The target was the Nif3-like dinuclear metal center hexameric protein from Pseudomonadota, possibly a single domain of it.

Target sequence: MLQPARFKDYGPNGLQVEGRERIRRIVSGVTASRALIDAAIADGADAVFVHHGLFWRGQDGRVTGWMKQRLQRLLAHDINLFAYH

Starting nanobody, numbered sequentially along the chain: QVQLQESGGGLVQPGGSLRLSCAASGRIFRGRAMGWFRQAPGKGREFVASISSSGGSTDYTDSVKGRFTISRDNAKNTMYLQMNNLKPEDTATYYCARTLLVFGRVHEEFVSHWGQGTQVTVSS

A model of the two together, with the target as the first chain:
């Protein structure tokens, strides 16, 4: 089941990292951690759904360190990342 | 961000036809599923039709099957909606959408880019 449908659903965050156009396998979790992304890769997932994504308010926008590593893994495997609160 | 631009809306009598176009940049059109949504006054936005990146898979909401045809021209980065045998209940603002296919279907919550909308009014 997707996020609550009460108010046009899923808020303004939605898709944070774009991957392949067809989603047939989804992995979900609380946070877009290295471990969750690695599990999604191993499971052959097309998308990862989380509450806490890679991009949030107040972030400085630079892609370094752990951000680079997580983005690199998602992009290399063409995996979508969605964040919903 | 390059916008999606709809055109072709208008006022038409019941039984008439219209062809909607959605022009997009190649960077956001190529390799992506596209769709049409519509929103009637006082209602939520609803799915109308979708087409895969190659044009090989299409889907339609039940109320438009047999009357509407979605197509795309990837060389021109343009998607179309041919609407035949229009009915008053087809009156709505029609939106072009760039999206993806979740279990073979398009959902509003997965749309990445929206057009501005074009009005279609079916009235005698």
């Amino acid at each position: 089941m997707l996020q609550p449908a009460r108010f046009k659903d899923y808020g303004p965050n939605g898709l944070q990292v774009e991957g392949r156009e067809r989603i047939r396998r989804i992995v979900s979790g609380v946070t877009a951690s290295r471990a969750l992304i690695d599990a999604a890769i191993a499971d052959g997932a097309d998308a990862v759904f989380v509450h806490h994504g890679l991009f949030w308010r107040g972030q400085d926008g630079r892609v370094t360190g752990w951000m680079k590593q997580r983005l690199q893994r998602l992009l290399a495997h063409d995996i979508n990342l969605f964040a919903y609160h | 961000q390059v916008q999606l631009q709809e055109s072709g809306g208008g006022l038409v009598q019941p039984g008439g036809s219209l062809r909607l176009s959605c022009a997009a940049s190649g960077r956001i059109f190529r390799g992506r599923a596209m769709g049409w949504f519509r929103q009637a006054p006082g209602k939520g936005r609803e799915f109308v039709a979708s087409i895969s990146s190659s044009g090989g898979s299409t889907d339609y909401t039940d109320s438009v099957k047999g009357r509407f045809t979605i197509s795309r021209d990837n060389a021109k980065n343009t998607m179309y909606l041919q609407m035949n045998n229009l009915k008053p209940e087809d009156t709505a603002t029609y939106y072009c959408a760039r999206t993806l296919l979740v279990f073979g279907r398009v959902h509003e919550e997965f749309v990445s880019h929206w057009g501005q909308g074009t009005q279609v009014t079916v009235s005698s």

All structures and effects described here were computed, and none was confirmed by experiment.

## Step 1: S53T

The S53T variant was predicted to bind much more weakly than the parent sequence, meaning the best design so far, here the starting nanobody. Ser53 in CDR2 had hydrogen-bonded to target Glu21 through both backbone and side chain. Threonine yielded no reliable bound model, perhaps because its extra methyl group crowded this arrangement. Serine was retained.

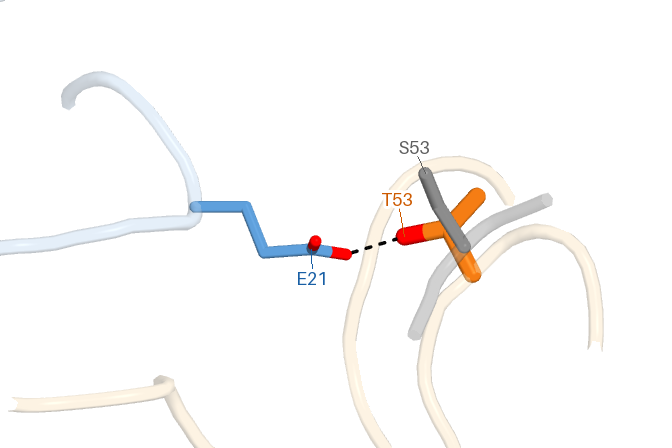
Close-up of S53T near Glu21, with the old side chain in gray, the new one in orange and target residues in blue. Dashes in these pictures mark polar contacts in a single prediction; the description keeps to bonds found in a majority of the models.

## Step 2: E109L

The E109L variant was modelled as a weaker binder than the parent sequence and was dropped. Glu109 in CDR3 had rested against target Tyr10 and formed a backbone hydrogen bond to target Tyr84. Leucine kept that bond but packed on Tyr84 instead. Binder Ala33 gained packing on target Glu21, while binder Phe103 left target Ile26, apparently an unfavorable exchange overall.

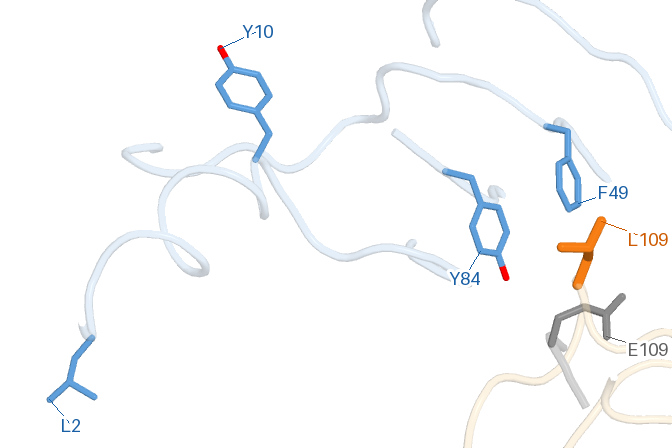
Close-up of E109L with target Leu2, Tyr10, Phe49 and Tyr84.

## Step 3: F110N

For F110N, the predicted outcome was a loss of affinity. Phe110 in CDR3 had lain against the target's strand residues Phe49 and Phe82. Asparagine kept only the Phe82 contact and added a hydrogen bond to target Tyr84, which seemingly could not replace the aromatic packing. Phenylalanine stayed.

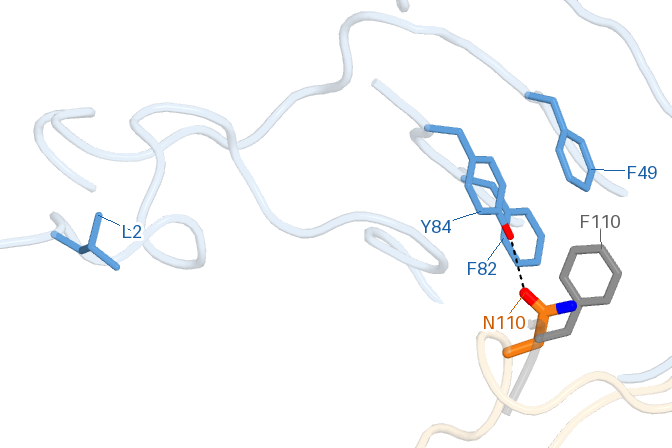
Close-up of F110N with target Leu2, Phe49, Phe82 and Tyr84.

## Step 4: R98H

R98H was expected to give far weaker binding than the parent sequence and was rejected. Arg98 in CDR3 had formed a salt bridge with target Glu18. Histidine, shorter and mostly uncharged, probably could not sustain it, and the variant had no dependable placement on the target.

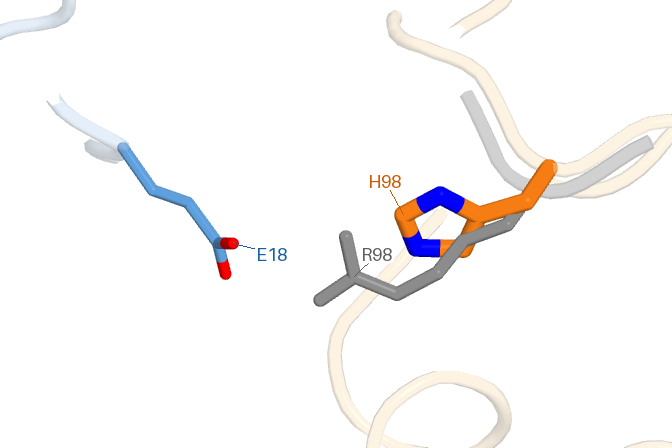
Close-up of R98H with target Glu18.

## Step 5: G31R

The G31R variant was computed to be about equal to the parent sequence in binding. At this CDR1 position, glycine and arginine alike only grazed target Glu21, so the added charge formed no salt bridge. The substitution was not adopted.

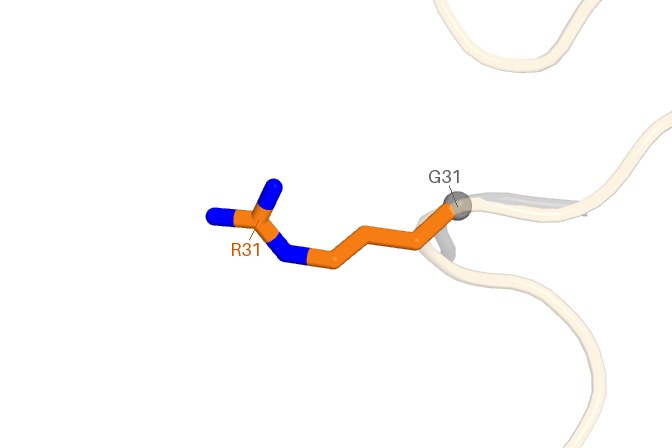
Close-up of G31R, with no target residue near enough to be drawn.

## Step 6: F110Q

For F110Q, the prediction was a large loss of affinity. The ring that had packed on target Phe49 and Phe82 gave way to a flexible amide, and no convincing complex emerged. As with asparagine, a polar side chain appeared ill suited to this aromatic surface, and Phe110 remained.

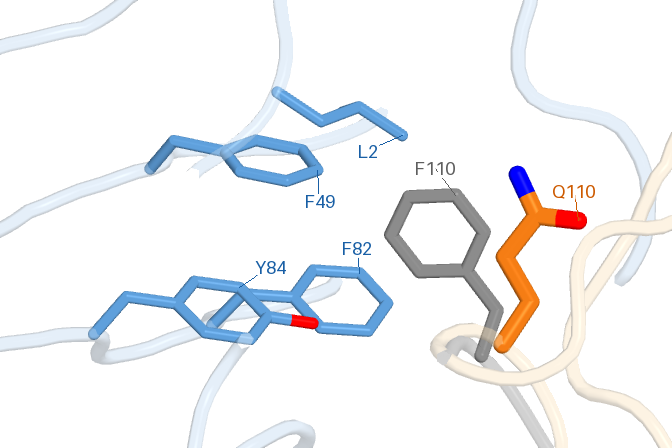
Close-up of F110Q laid onto the parent's pose, with target Leu2, Phe49, Phe82 and Tyr84.

## Step 7: R98L

The R98L variant was predicted to bind far more weakly than the parent sequence and was discarded. Leucine could not form the salt bridge to target Glu18, and the binding mode became uncertain. Together with R98H, this suggested a need for a long, positively charged side chain.

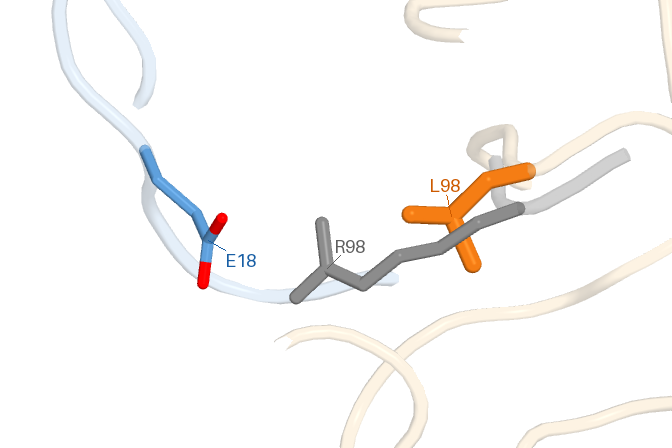
Close-up of R98L with target Glu18.

## Step 8: R32Y

The R32Y variant was modelled as a much weaker binder than the parent sequence and was not kept. Arg32 in CDR1 had packed and formed a salt bridge with target Glu18, and hydrogen-bonded to the backbone of target Gly19. Tyrosine gave no reliable complex, possibly because its rigid ring fitted poorly against this loop.

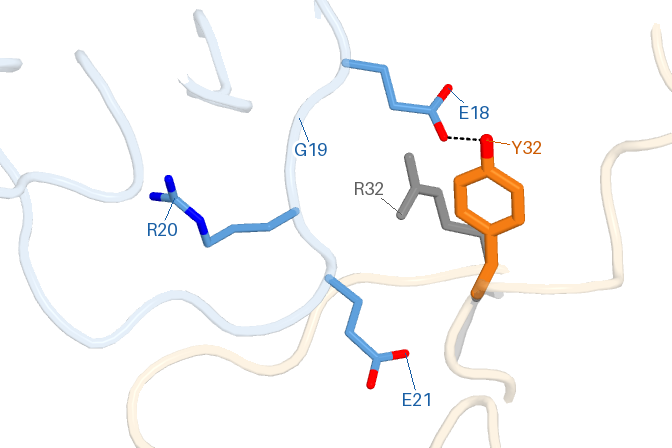
Close-up of R32Y with target Glu18, Gly19, Arg20 and Glu21.

## Step 9: S52N

For S52N, the predicted outcome was reduced affinity. Ser52 in CDR2 had only brushed target Glu21 and Arg22, and asparagine made no consistent contact. Binder Ser53 also lost its backbone hydrogen bond to Glu21, and binder Leu101 its packing on Arg22. The larger residue probably disturbed its neighbors, and serine was retained.

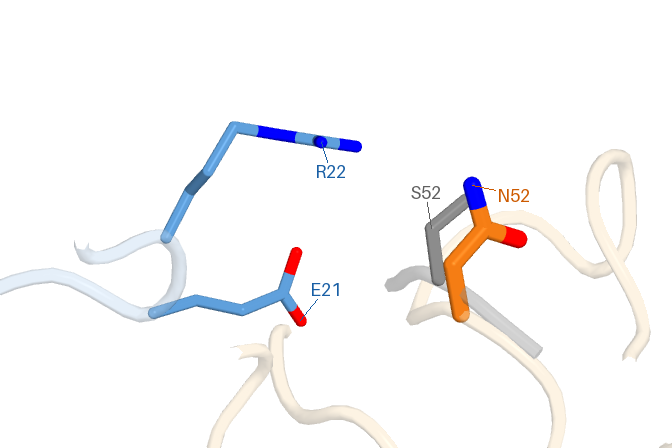
Close-up of S52N with target Glu21 and Arg22.

## Step 10: R32L

R32L was expected to give stronger binding than the parent sequence. Leucine gave up arginine's salt bridge and hydrogen bond, packing instead on target Glu18 and Glu21. The binder shifted: its Leu100 reached target Leu15 and Asn80 and its Leu101 packed on Glu21, although its Phe103 left target Ile26.

The salt bridge at position 32 thus appeared dispensable, so the result with tyrosine more likely reflected shape than lost charge. R32L entered the parent sequence.

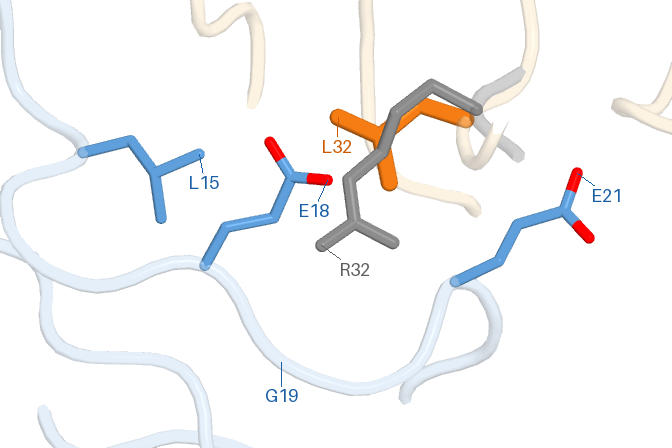
Close-up of R32L, the old binder laid onto the new pose, with target Leu15, Glu18, Gly19 and Glu21.

## Step 11: L101Y

The L101Y variant was computed to be a stronger binder than the parent sequence and replaced it. Like leucine, tyrosine at this CDR3 position formed backbone-to-backbone hydrogen bonds with target Glu21 and Ile23 and packed on Glu21 and Arg22. Binder Phe103 regained target Ile26, whereas binder Leu100 lost target Leu15 and Asn80, and binder Phe110 lost Ile23. These mixed changes did not clearly explain the gain.

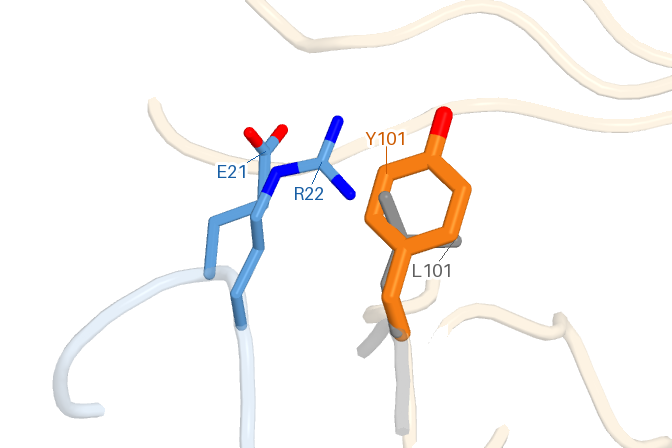
Close-up of L101Y with target Glu21 and Arg22.

## Step 12: L100W

For L100W, the prediction was a large gain of affinity. Leu100 in CDR3 had packed on target Glu21, Ile23 and Phe82. Tryptophan kept these contacts, extended to target Pro12, Leu15 and Asn80, and hydrogen-bonded to Asn80. The indole probably filled a mostly nonpolar site that leucine had occupied only partly.

Binder Val102 and Phe103 also gained packing on target Phe7. The apparent costs were binder Arg105 nearing the like-charged target Lys8, binder Glu109 losing its bond to target Tyr84, and binder Ser112 leaving Leu15. L100W was carried forward.

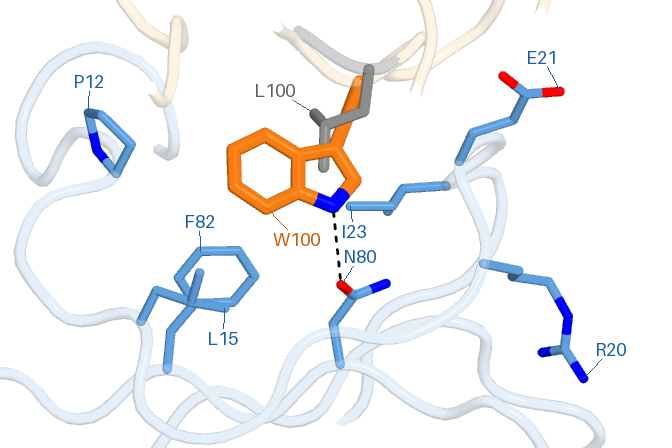
Close-up of L100W, the old binder laid onto the new pose, with target Pro12, Leu15, Arg20, Glu21, Ile23, Asn80 and Phe82.

## Step 13: G104R

The G104R variant was predicted to bind much more weakly than the parent sequence and was rejected. Gly104 in CDR3 had made only slight contact with target Arg24, yet arginine left no dependable bound model. Added bulk, charge repulsion or lost backbone flexibility could each have contributed.

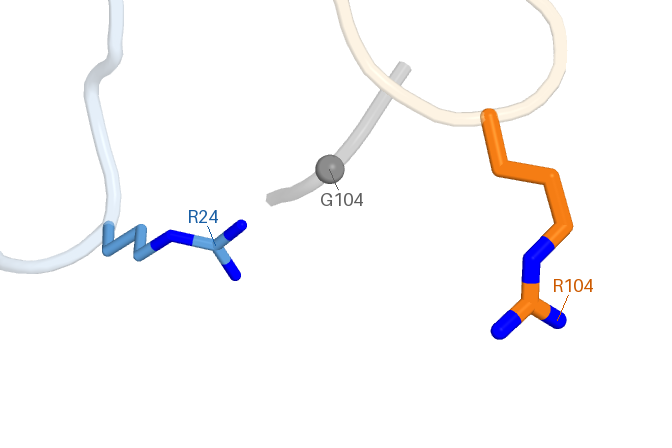
Close-up of G104R laid onto the parent's pose, with target Arg24.

## Step 14: S57T

The S57T variant was modelled as no different from the parent sequence in binding. Ser57 in CDR2 had hydrogen-bonded to target Arg22, which threonine merely skimmed, suggesting that the bond contributed little. The parent sequence was left unchanged.

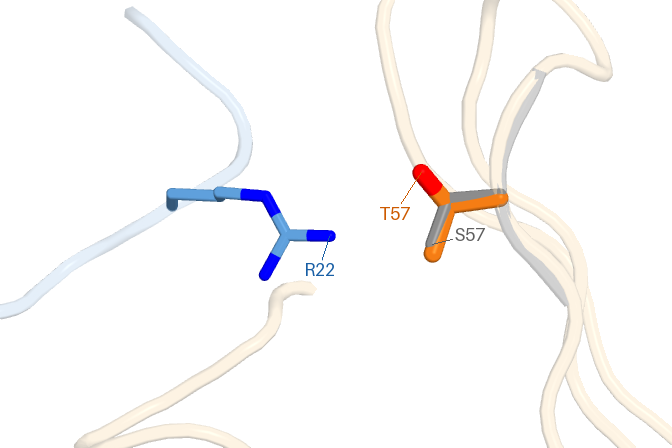
Close-up of S57T with target Arg22.

## Step 15: Y101V

For Y101V, the predicted outcome was essentially unchanged affinity. Valine preserved the backbone bonds to target Glu21 and Ile23 and the packing on target Arg22. Packing on Glu21 was lost, but binder Arg105 no longer sat close to target Lys8. An aromatic ring therefore seemed unnecessary here, though Tyr101 was kept.

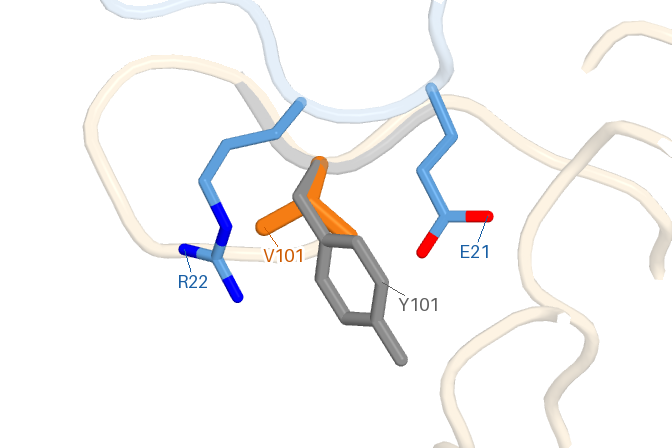
Close-up of Y101V with target Glu21 and Arg22.

## Step 16: V102N

V102N was expected to give far weaker binding than the parent sequence and was dropped. Val102 in CDR3 had packed on target Phe7 and Ile23. Asparagine produced no convincing complex, plausibly because burying an amide against these hydrophobic residues was costly.

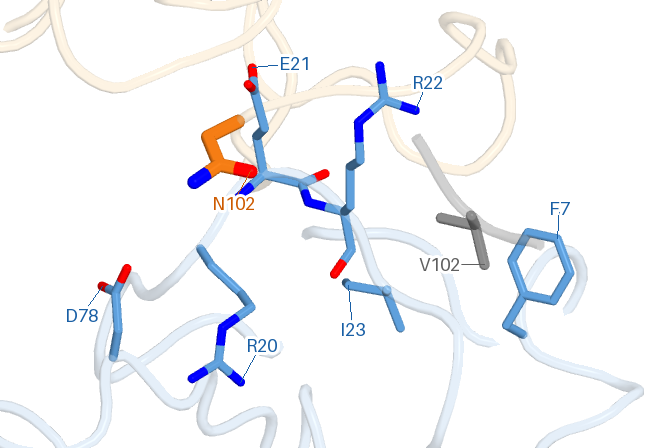
Close-up of V102N laid onto the parent's pose, with target Phe7, Arg20, Glu21, Arg22, Ile23 and Asp78.

## Step 17: F110L

The F110L variant was computed to be a weaker binder than the parent sequence. Phe110 by then contacted target Phe7, Gly11, Pro12 and Phe82, of which leucine reached only Phe82. Binder Trp100 lost Pro12 and binder Phe103 lost Phe7, although binder Arg105 was no longer near target Lys8. Hydrophobicity alone appeared insufficient, and the ring was retained.

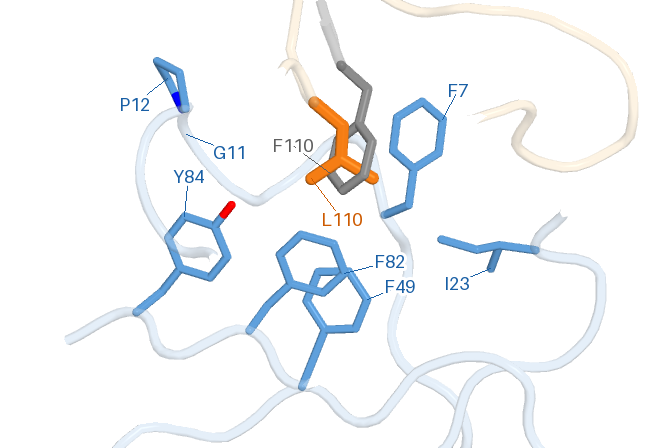
Close-up of F110L with target Phe7, Gly11, Pro12, Ile23, Phe49, Phe82 and Tyr84.

## Step 18: G104M

For G104M, the prediction was a large loss of affinity, and it was not adopted. Replacing the glycine beside target Arg24 again left the binding mode uncertain. Because methionine is uncharged, limited space or a glycine-dependent loop conformation fitted both variants better than repulsion did.

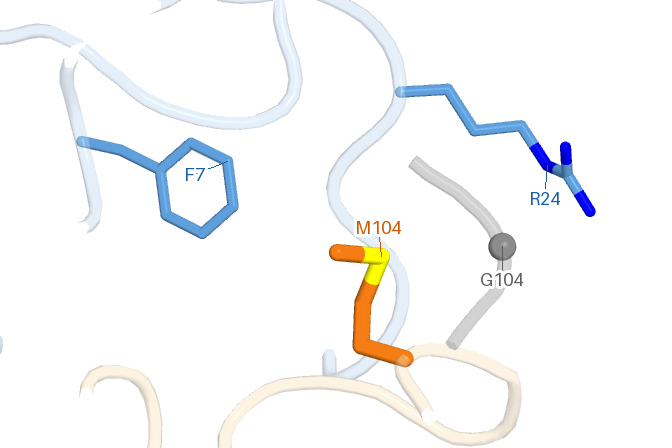
Close-up of G104M laid onto the parent's pose, with target Phe7 and Arg24.

## Final design

The best design carried R32L, L101Y and L100W. It was predicted to bind far more strongly than the starting nanobody, with a confidently modelled interface.

Final sequence: QVQLQESGGGLVQPGGSLRLSCAASGRIFRGLAMGWFRQAPGKGREFVASISSSGGSTDYTDSVKGRFTISRDNAKNTMYLQMNNLKPEDTATYYCARTWYVFGRVHEEFVSHWGQGTQVTVSS

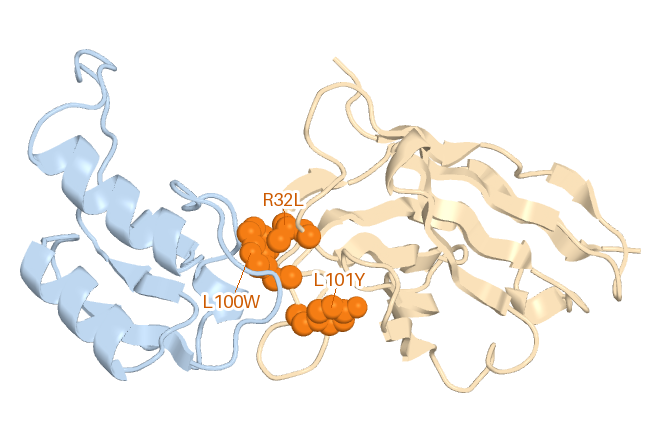
The whole final complex, with the target in pale blue, the binder in pale orange and the side chains that differ from the start as orange spheres.

The predictions favored an interface carried mainly by hydrophobic CDR3 residues: tryptophan at binder position 100 against target Pro12, Leu15, Ile23, Asn80 and Phe82, valine at 102 against target Phe7 and Ile23, and phenylalanine at 110 against Phe7, Pro12 and Phe82. Binder residues 101 and 103 paired their backbones with the target's Glu21 to Ile23 loop, with tyrosine or valine equally acceptable at 101. Around target Glu18 and Glu21, the models favored arginine at binder position 98, leucine at 32 and small serines at 52 and 53.

The predictions disfavored amides at binder positions 102 and 110, leucine at 109 or 110, tyrosine at 32, loss of the charge at 98, and larger residues at 52, 53 or 104. The substitutions tried at 31 and 57 made little predicted difference.